# Mutating a nanobody against a protein-cysteine methyltransferase

The target was methylated-DNA--[protein]-cysteine S-methyltransferase from an Acidimicrobiaceae bacterium.

Target sequence: MLSRKVVEMAAVSEKISVDLASFQSPFGKVLYAYSKVGLSALGFGEEFEELSIPSRFEPSGKVTISEPIDTALTEYFDGSPNSLDRVDLDLAESGFYSKCRVELRRIPFGRTVTYGGLAALAGNPRAYRAAASACSSNPVPLFIPCHRVISSDGSMGGYAFGTALKASLLAFEAKSSGN

Starting nanobody, numbered sequentially along the chain: QVQLQESGGGLVQAGGSLRLSCAASGGIISEASMAWFRQAPGKAREFAAGIFSIDGSTDYEDSVKGRFTISRDNAKNTMYLQMNSLKPEDTAVYYCAAGFFKNRKVLKNERFYVYWGKGTQVTVSS

Here is the predicted structure of the unmutated complex.
Amino acid sequence: MLSRKVVEMAAVSEKISVDLASFQSPFGKVLYAYSKVGLSALGFGEEFEELSIPSRFEPSGKVTISEPIDTALTEYFDGSPNSLDRVDLDLAESGFYSKCRVELRRIPFGRTVTYGGLAALAGNPRAYRAAASACSSNPVPLFIPCHRVISSDGSMGGYAFGTALKASLLAFEAKSSGN
Amino acid sequence: QVQLQESGGGLVQAGGSLRLSCAASGGIISEASMAWFRQAPGKAREFAAGIFSIDGSTDYEDSVKGRFTISRDNAKNTMYLQMNSLKPEDTAVYYCAAGFFKNRKVLKNERFYVYWGKGTQVTVSS
């Protein structure tokens, strides 16, 4: 009989089942995938084929709303500053990217940091390219708020779903928080 | 970067008309929802009129409905506000604004608009 540790490692190697759902936001349709652990992928798009789901997950074939995620998104787009923080995430994480995403999640609603600032918060102030890569490869935008990271000159930088959406999210947050 | 510039404000007698213009640069207004907001002395900035990007539908604040007409000229990349039958209560700084929201209608809260002009003063004398 395999040890408990070996059995747990074998179970981790299997693909994790995720359900799919959509949410209508003021700035476009949101598509998301979630496991029993938590939110696994999120993107702006019209069809589920546009959602980039990490390879460790496998769609179940079910399209059904997650009440915690749907409620959090509803509250966020109503201007509530902390609604997304309570949703559990199902991320495969190690190394510098994990440190970046922990610090990303701490950036307050309505506030921004620079890519260099994010790198410094994550423990390596010279690693601004790696910090930018952590943003561009973020599997769960909004919930890990990579839209709150900007260039040092105040310009938008990039965003996976376009700079107009990034600007809209930042303006929405600033005006909802009184900034 | 999108920039918005208002023009056409000024002093007008009650019952008169003005046409405000909002010229856009660095972006295409047909891809944006556009609106006019106004701020009367001592008051919060309030929605006046808007036009939705996708279907061109319009919406108006009740106090200006029937007197104000919002329109756009995509070839000139310019939005207009035709203001008729002006009243002293219409005295305000008028701001044009652009947003990229994708709801099925004009949104009236300023938090949905990302680019703003500097405003143009409209003064309606009695």
């Amino acid at each position: 009989m395999l040890s408990r540790k070996v059995v747990e490692m074998a179970a981790v190697s299997e693909k994790i089942s995720v359900d799919l759902a959509s949410f209508q936001s003021p700035f476009g349709k949101v598509l998301y995938a979630y496991s029993k652990v938590g939110l696994s992928a999120l993107g702006f798009g019209e069809e589920f084929e546009e959602l980039s789901i990490p390879s460790r997950f496998e769609p179940s074939g079910k399209v059904t709303i997650s009440e915690p995620i749907d409620t959090a998104l509803t509250e966020y787009f109503d201007g509530s500053p902390n609604s997304l923080d309570r949703v559990d995430l199902d991320l495969a994480e190690s190394g510098f990217y994990s440190k970046c995403r922990v610090e990303l999640r701490r950036i307050p609603f309505g506030r921004t940091v620079t890519y260099g600032g994010l790198a410094a918060l994550a423990g390596n102030p010279r690693a601004y390219r790696a910090a930018a890569s952590a943003c561009s490869s973020n599997p769960v935008p909004l919930f890990i708020p990579c839209h709150r990271v900007i260039s040092s000159d105040g310009s938008m930088g990039g965003y996976a779903f376009g700079t107009a959406l990034k600007a809209s999210l930042l303006a929405f947050e600033a005006k909802s928080s009184g900034n | 970067q999108v920039q918005l510039q208002e023009s056409g404000g000024g002093l007008v007698q009650a019952g008169g008309s003005l046409r405000l213009s909002c010229a856009a640069s660095g972006g295409i207004i047909s891809e944006a929802s556009m609106a006019w907001f106004r701020q009367a002395p001592g008051k919060a900035r309030e929605f006046a009129a808007g036009i939705f990007s996708i279907d061109g539908s319009t919406d108006y604040e009740d106090s200006v409905k029937g007197r104000f007409t919002i329109s756009r000229d995509n070839a000139k990349n310019t939005m207009y506000l035709q203001m008729n039958s002006l009243k002293p209560e219409d005295t305000a700084v008028y701001y044009c604004a652009a947003g990229f929201f994708k709801n099925r209608k004009v949104l009236k809260n300023e938090r949905f608009y990302v680019y703003w002009g500097k405003g143009t003063q409209v003064t309606v004398s009695s």

All structures and binding changes here came from computed predictions of each variant's interface, not from measurements.

## Mutant 1: I to F at position 29, A to Y at 32, V to A at 114

The binder's I29 and A32, in CDR1, had no stable contacts, while V114, in CDR3, lay against the target's helical A167, S168 and A171. Together, the mutations were predicted to improve binding greatly, and this mutant became the template for further changes.

Y32 reached target A164, and A114 packed only against A167. Binder F100 gained target L165 and a backbone hydrogen bond to S168, and binder R111 gained target K175. No single mutation could be credited.

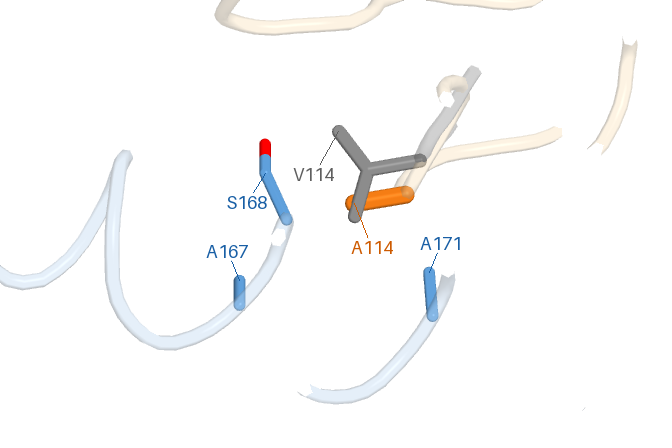
V to A at position 114, with the old side chain gray, the new one orange, and target A167, S168 and A171 blue. Dashes in these pictures mark polar contacts in a single prediction; the text counts only contacts that most of the models share.

## Mutant 2: R to I at position 111

In CDR3, R111 touched target F172 and K175 and hydrogen-bonded to S176 and the F172 backbone. Isoleucine was expected to reduce affinity sharply. It kept the packing but neither bond, suggesting that polar contacts mattered here.

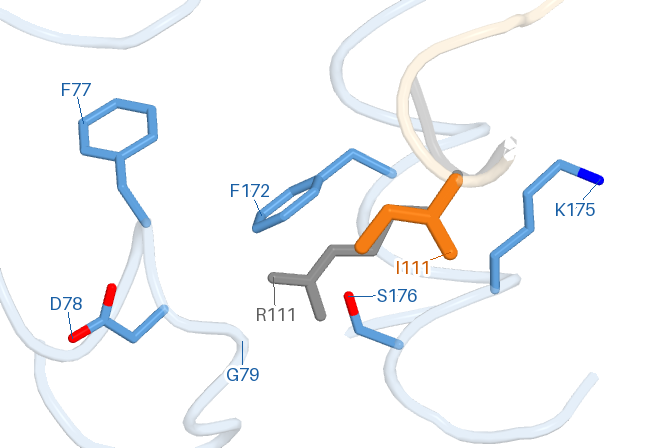
R to I at position 111, near target F172, K175 and S176.

## Mutant 3: F to W at position 100

F100, in CDR3, rested on target A164 and L165, with a backbone hydrogen bond to S168. Tryptophan was predicted to improve binding and entered the template. It retained those contacts and, like binder F101, gained target F27. Its larger ring probably bridged the target's helix and loop.

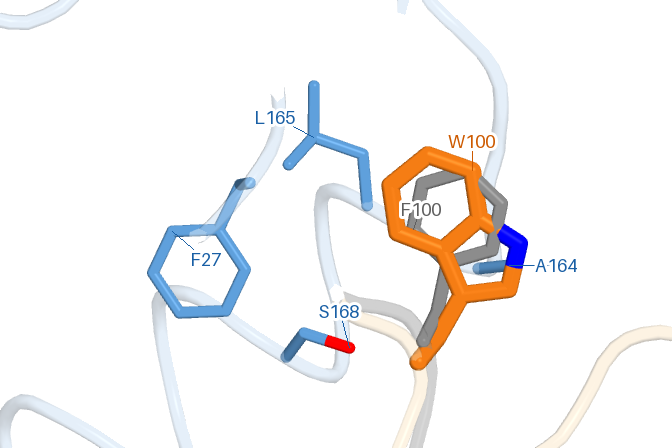
F to W at position 100, with target F27, A164, L165 and S168.

## Mutant 4: V to Y at position 106, F to M at 112, A to Y at 114

Within CDR3, V106 touched target P26, F112 touched P26, F27 and F172, and A114 grazed A167, S168 and A171. The combination was predicted to impair binding severely. No reliable pose emerged, so contacts could not identify the cause.

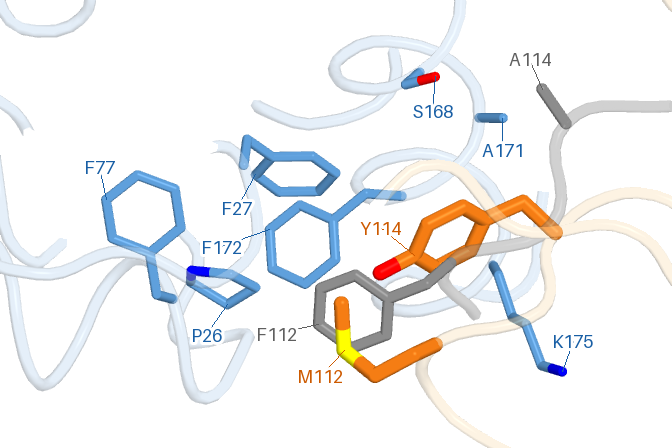
F to M at position 112 and A to Y at 114, near target P26, F27, A171 and F172.

## Mutant 5: F to V at position 112

F112 spanned the target's loop residues P26 and F27 and its helical F172. A large reduction in affinity was expected with valine. Only the F27 contact survived, presumably because the short side chain could not reach both surfaces.

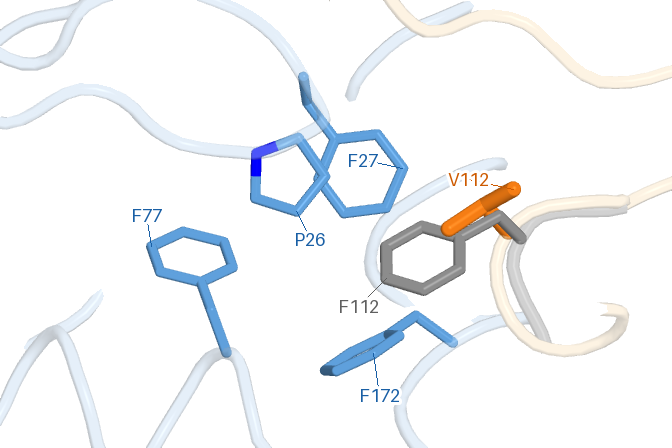
F to V at position 112, with target P26, F27, F77 and F172.

## Mutant 6: V to T at position 106

V106 sat against target P26. Threonine was predicted to impair binding greatly. It still touched P26, but binder W100 lost target F27. A hydroxyl may have suited the nonpolar proline ring poorly, although the contacts did not fully explain so large an effect.

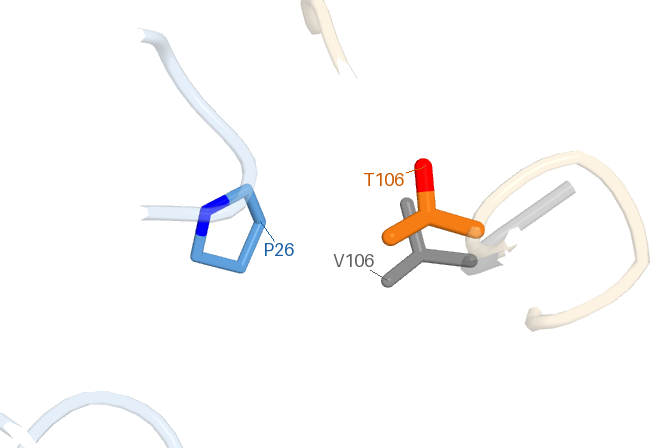
V to T at position 106, beside target P26.

## Mutant 7: R to F at position 111

In this template, R111 packed against target F172, K175 and S176 and hydrogen-bonded to S176 and the D78 backbone. Phenylalanine was expected to reduce affinity. The ring preserved the packing without the bonds, again pointing to arginine's polar end.

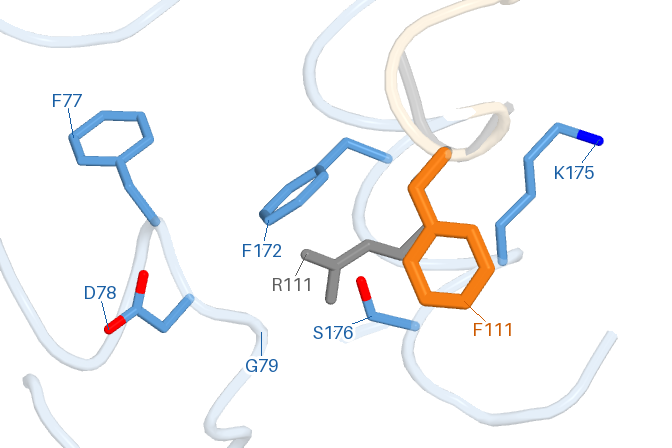
R to F at position 111, with target D78, F172, K175 and S176.

## Mutant 8: W to Q at position 100

W100 covered target F27, A164 and L165 and made a backbone hydrogen bond to S168. With glutamine, predicted binding was severely impaired. The binder could not be placed reliably, perhaps because a smaller, polar side chain matched this hydrophobic patch badly.

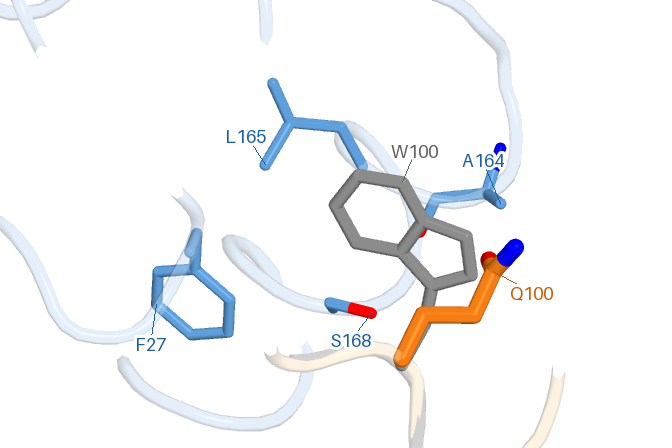
W to Q at position 100, laid onto the template's pose, with target F27, A164, L165 and S168.

## Mutant 9: A to Y at position 114

A114 only brushed target A167, S168 and A171. Tyrosine alone was expected to reduce affinity greatly. The pose was uncertain, but a bulky ring plausibly lacked room against the helix, which may also have affected mutant 4.

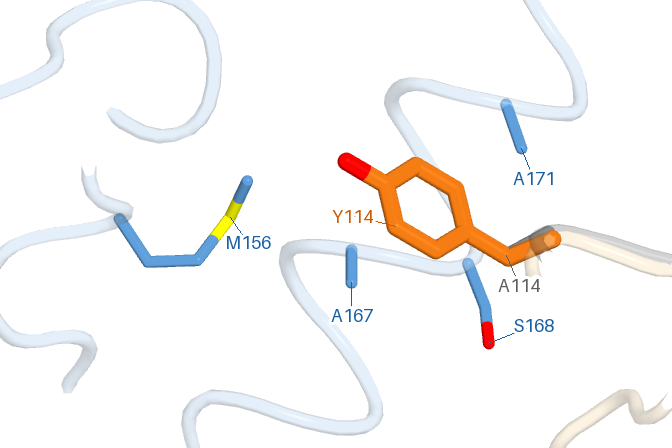
A to Y at position 114, with target M156, A167, S168 and A171.

## Mutant 10: S to R at position 53, K to A at 102, A to V at 114

S53, in CDR2, had no stable contact. K102, in CDR3, touched target F27 and G28 and shared a backbone hydrogen bond with P26, while A114 skimmed the helix. These mutations were predicted to impair binding substantially.

R53 found no partner, A102 lost only G28, and V114 pressed against target A167, S168 and A171. Binder R111 lost its bond to target D78, and framework W116 lost target K175. Valine may have displaced the binder, but its effect was not isolated.

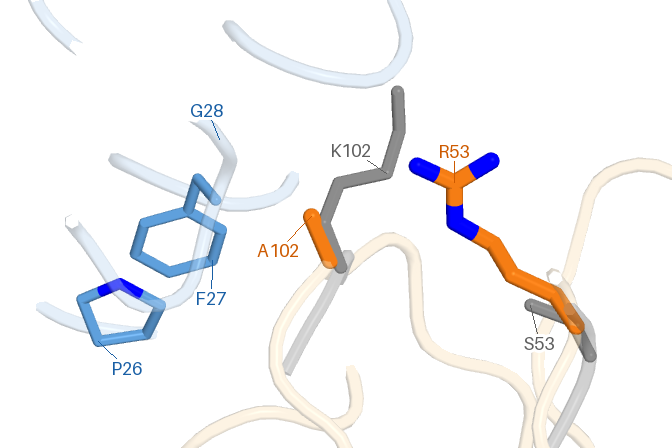
K to A at position 102 and S to R at 53, with target P26, F27 and G28.

## Mutant 11: A to K at position 114

A114 lay just within reach of target A167, S168 and A171. Expected affinity was much reduced with lysine. No dependable pose was found, and as with tyrosine, crowding was a likely cause.

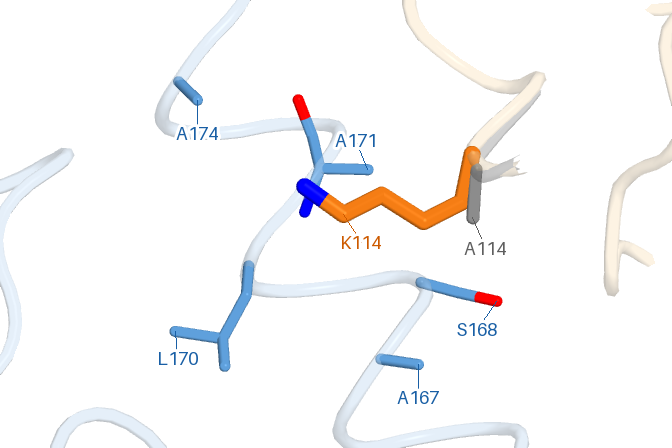
A to K at position 114, laid onto the template's pose, near target A167, S168 and A171.

## Mutant 12: Y to A at position 32

Y32 made only glancing contact with target A164. Restoring alanine was predicted to impair binding. A32 had no stable contact, and although binder A114 and Y115 settled onto target A167, W100 lost target F27, L165 and the S168 bond. Tyrosine may therefore have helped position W100.

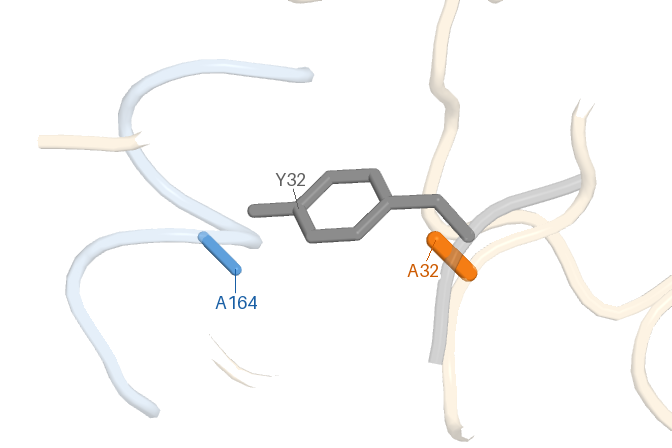
Y to A at position 32, near target A164.

## Mutant 13: N to D at position 109

N109, in CDR3, had no consistent contact with the target. Aspartate was expected to enhance affinity and was carried into the template. It had no consistent partner either, so the contacts left the gain unexplained.

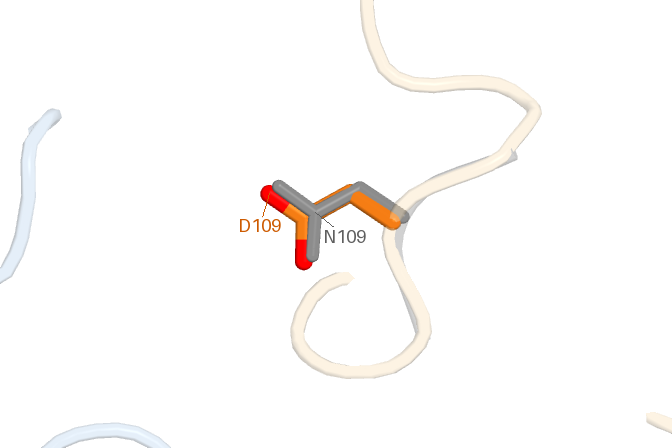
N to D at position 109, with no target residue close enough to draw.

## Mutant 14: R to E at position 111

R111 still hydrogen-bonded to target D78 and S176 and lay against F172, K175 and S176. Reversing its charge was predicted to impair binding markedly. Glutamate kept only the F172 and K175 packing, probably because a carboxylate cannot donate hydrogen bonds as arginine does.

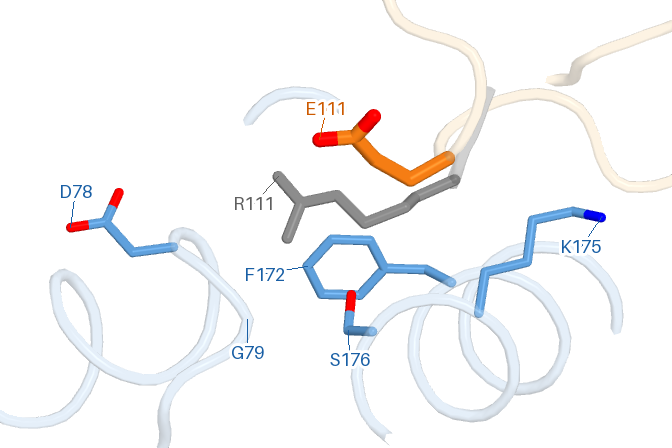
R to E at position 111, with target D78, F172, K175 and S176.

## Mutant 15: W to G at position 100, V to W at 106, E to D at 110

W100 lay across target F27, A164 and L165, V106 met P26, and CDR3's E110 grazed K175. A steep reduction in affinity was expected from this set.

G100 kept only the backbone bond to target S168, while W106 still touched P26. Binder N103 lost its P26 contacts, and R111 its S176 bond. D110 formed a salt bridge with target K175, and binder Y32 packed against A164, but these gains apparently could not offset the losses.

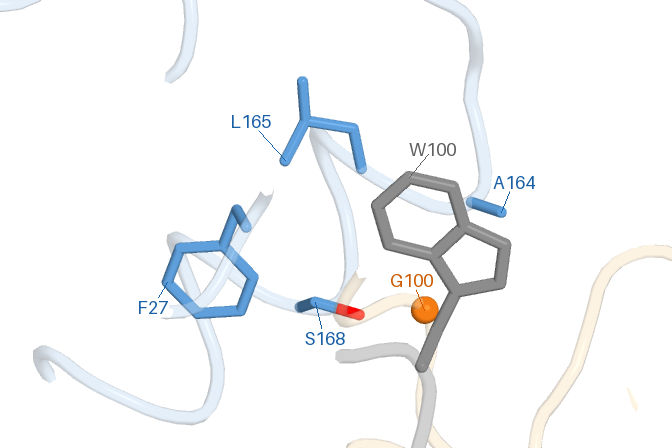
W to G at position 100, with target F27, A164, L165 and S168.

## Mutant 16: F to N at position 112

F112 nestled among target P26, F27 and F172. Asparagine was predicted to impair binding severely. No trustworthy pose resulted, but together with valine, it suggested that this site needed a large hydrophobic group.

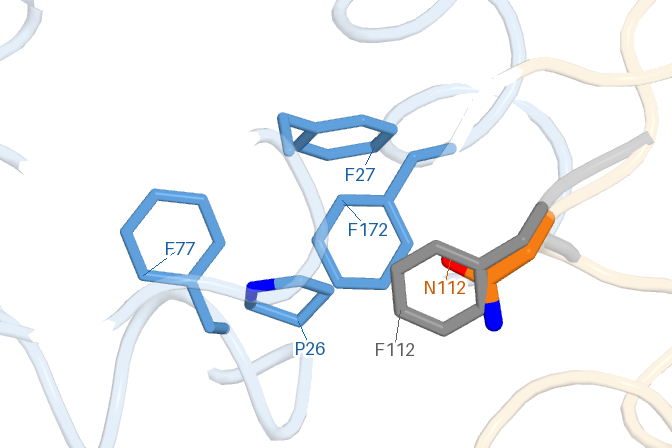
F to N at position 112, laid onto the template's pose, near target P26, F27 and F172.

## Mutant 17: Y to R at position 32, F to W at 101, Y to F at 115

In CDR3, F101 touched target F27 and Y115 brushed A167, while CDR1's Y32 grazed A164. The mutations were expected to reduce affinity greatly. Without a reliable pose or matching single mutants, their effects could not be separated.

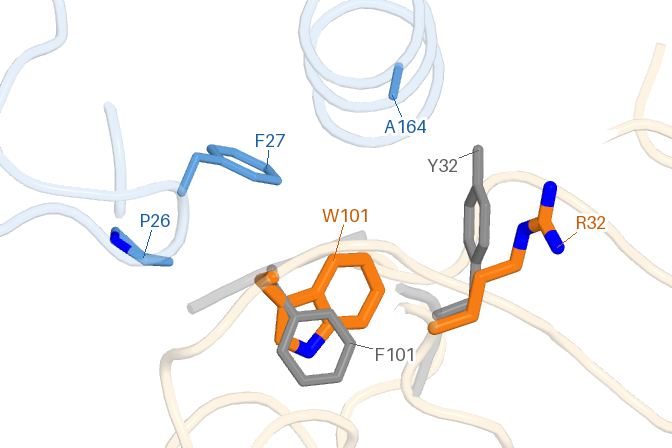
F to W at position 101 and Y to R at 32, laid onto the template's pose, with target P26, F27 and A164.

## What the predictions favored

The best design was mutant 13, which carried F29, Y32, W100, D109 and A114. Its interface was confidently modelled, and it was predicted to bind far better than the starting nanobody.

Final sequence: QVQLQESGGGLVQAGGSLRLSCAASGGIFSEYSMAWFRQAPGKAREFAAGIFSIDGSTDYEDSVKGRFTISRDNAKNTMYLQMNSLKPEDTAVYYCAAGWFKNRKVLKDERFYAYWGKGTQVTVSS

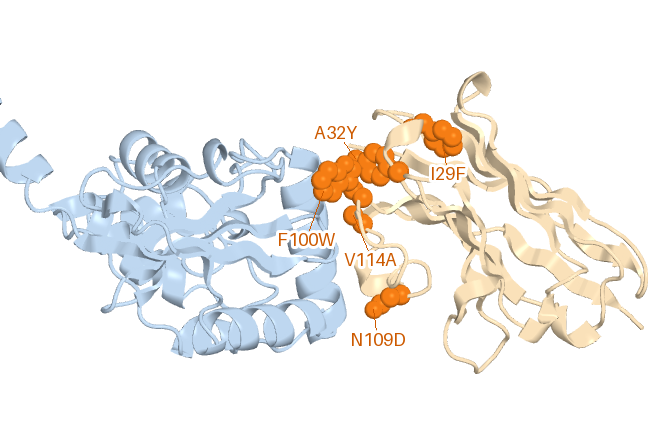
The final complex, with the target pale blue, the binder pale orange and the mutated side chains as orange spheres.

The predictions favored a CDR3 that joined the target's P26–G28 loop to its helical surface from A164 to S176. Large aromatics, W100 and F112, spanned the two, while R111 supplied hydrogen bonds to target D78 and S176. Binder F101 and V106 added nonpolar contacts on the loop, and K102 and N103 bonded to target P26 backbone to backbone.

Around this core, the predictions preferred a small alanine at binder position 114, tyrosine at 32 and, for unclear reasons, aspartate at 109. F29 was never tested alone. They disfavored bulk at 114, smaller or polar residues at 100 and 112, threonine at 106, and every tested replacement of R111.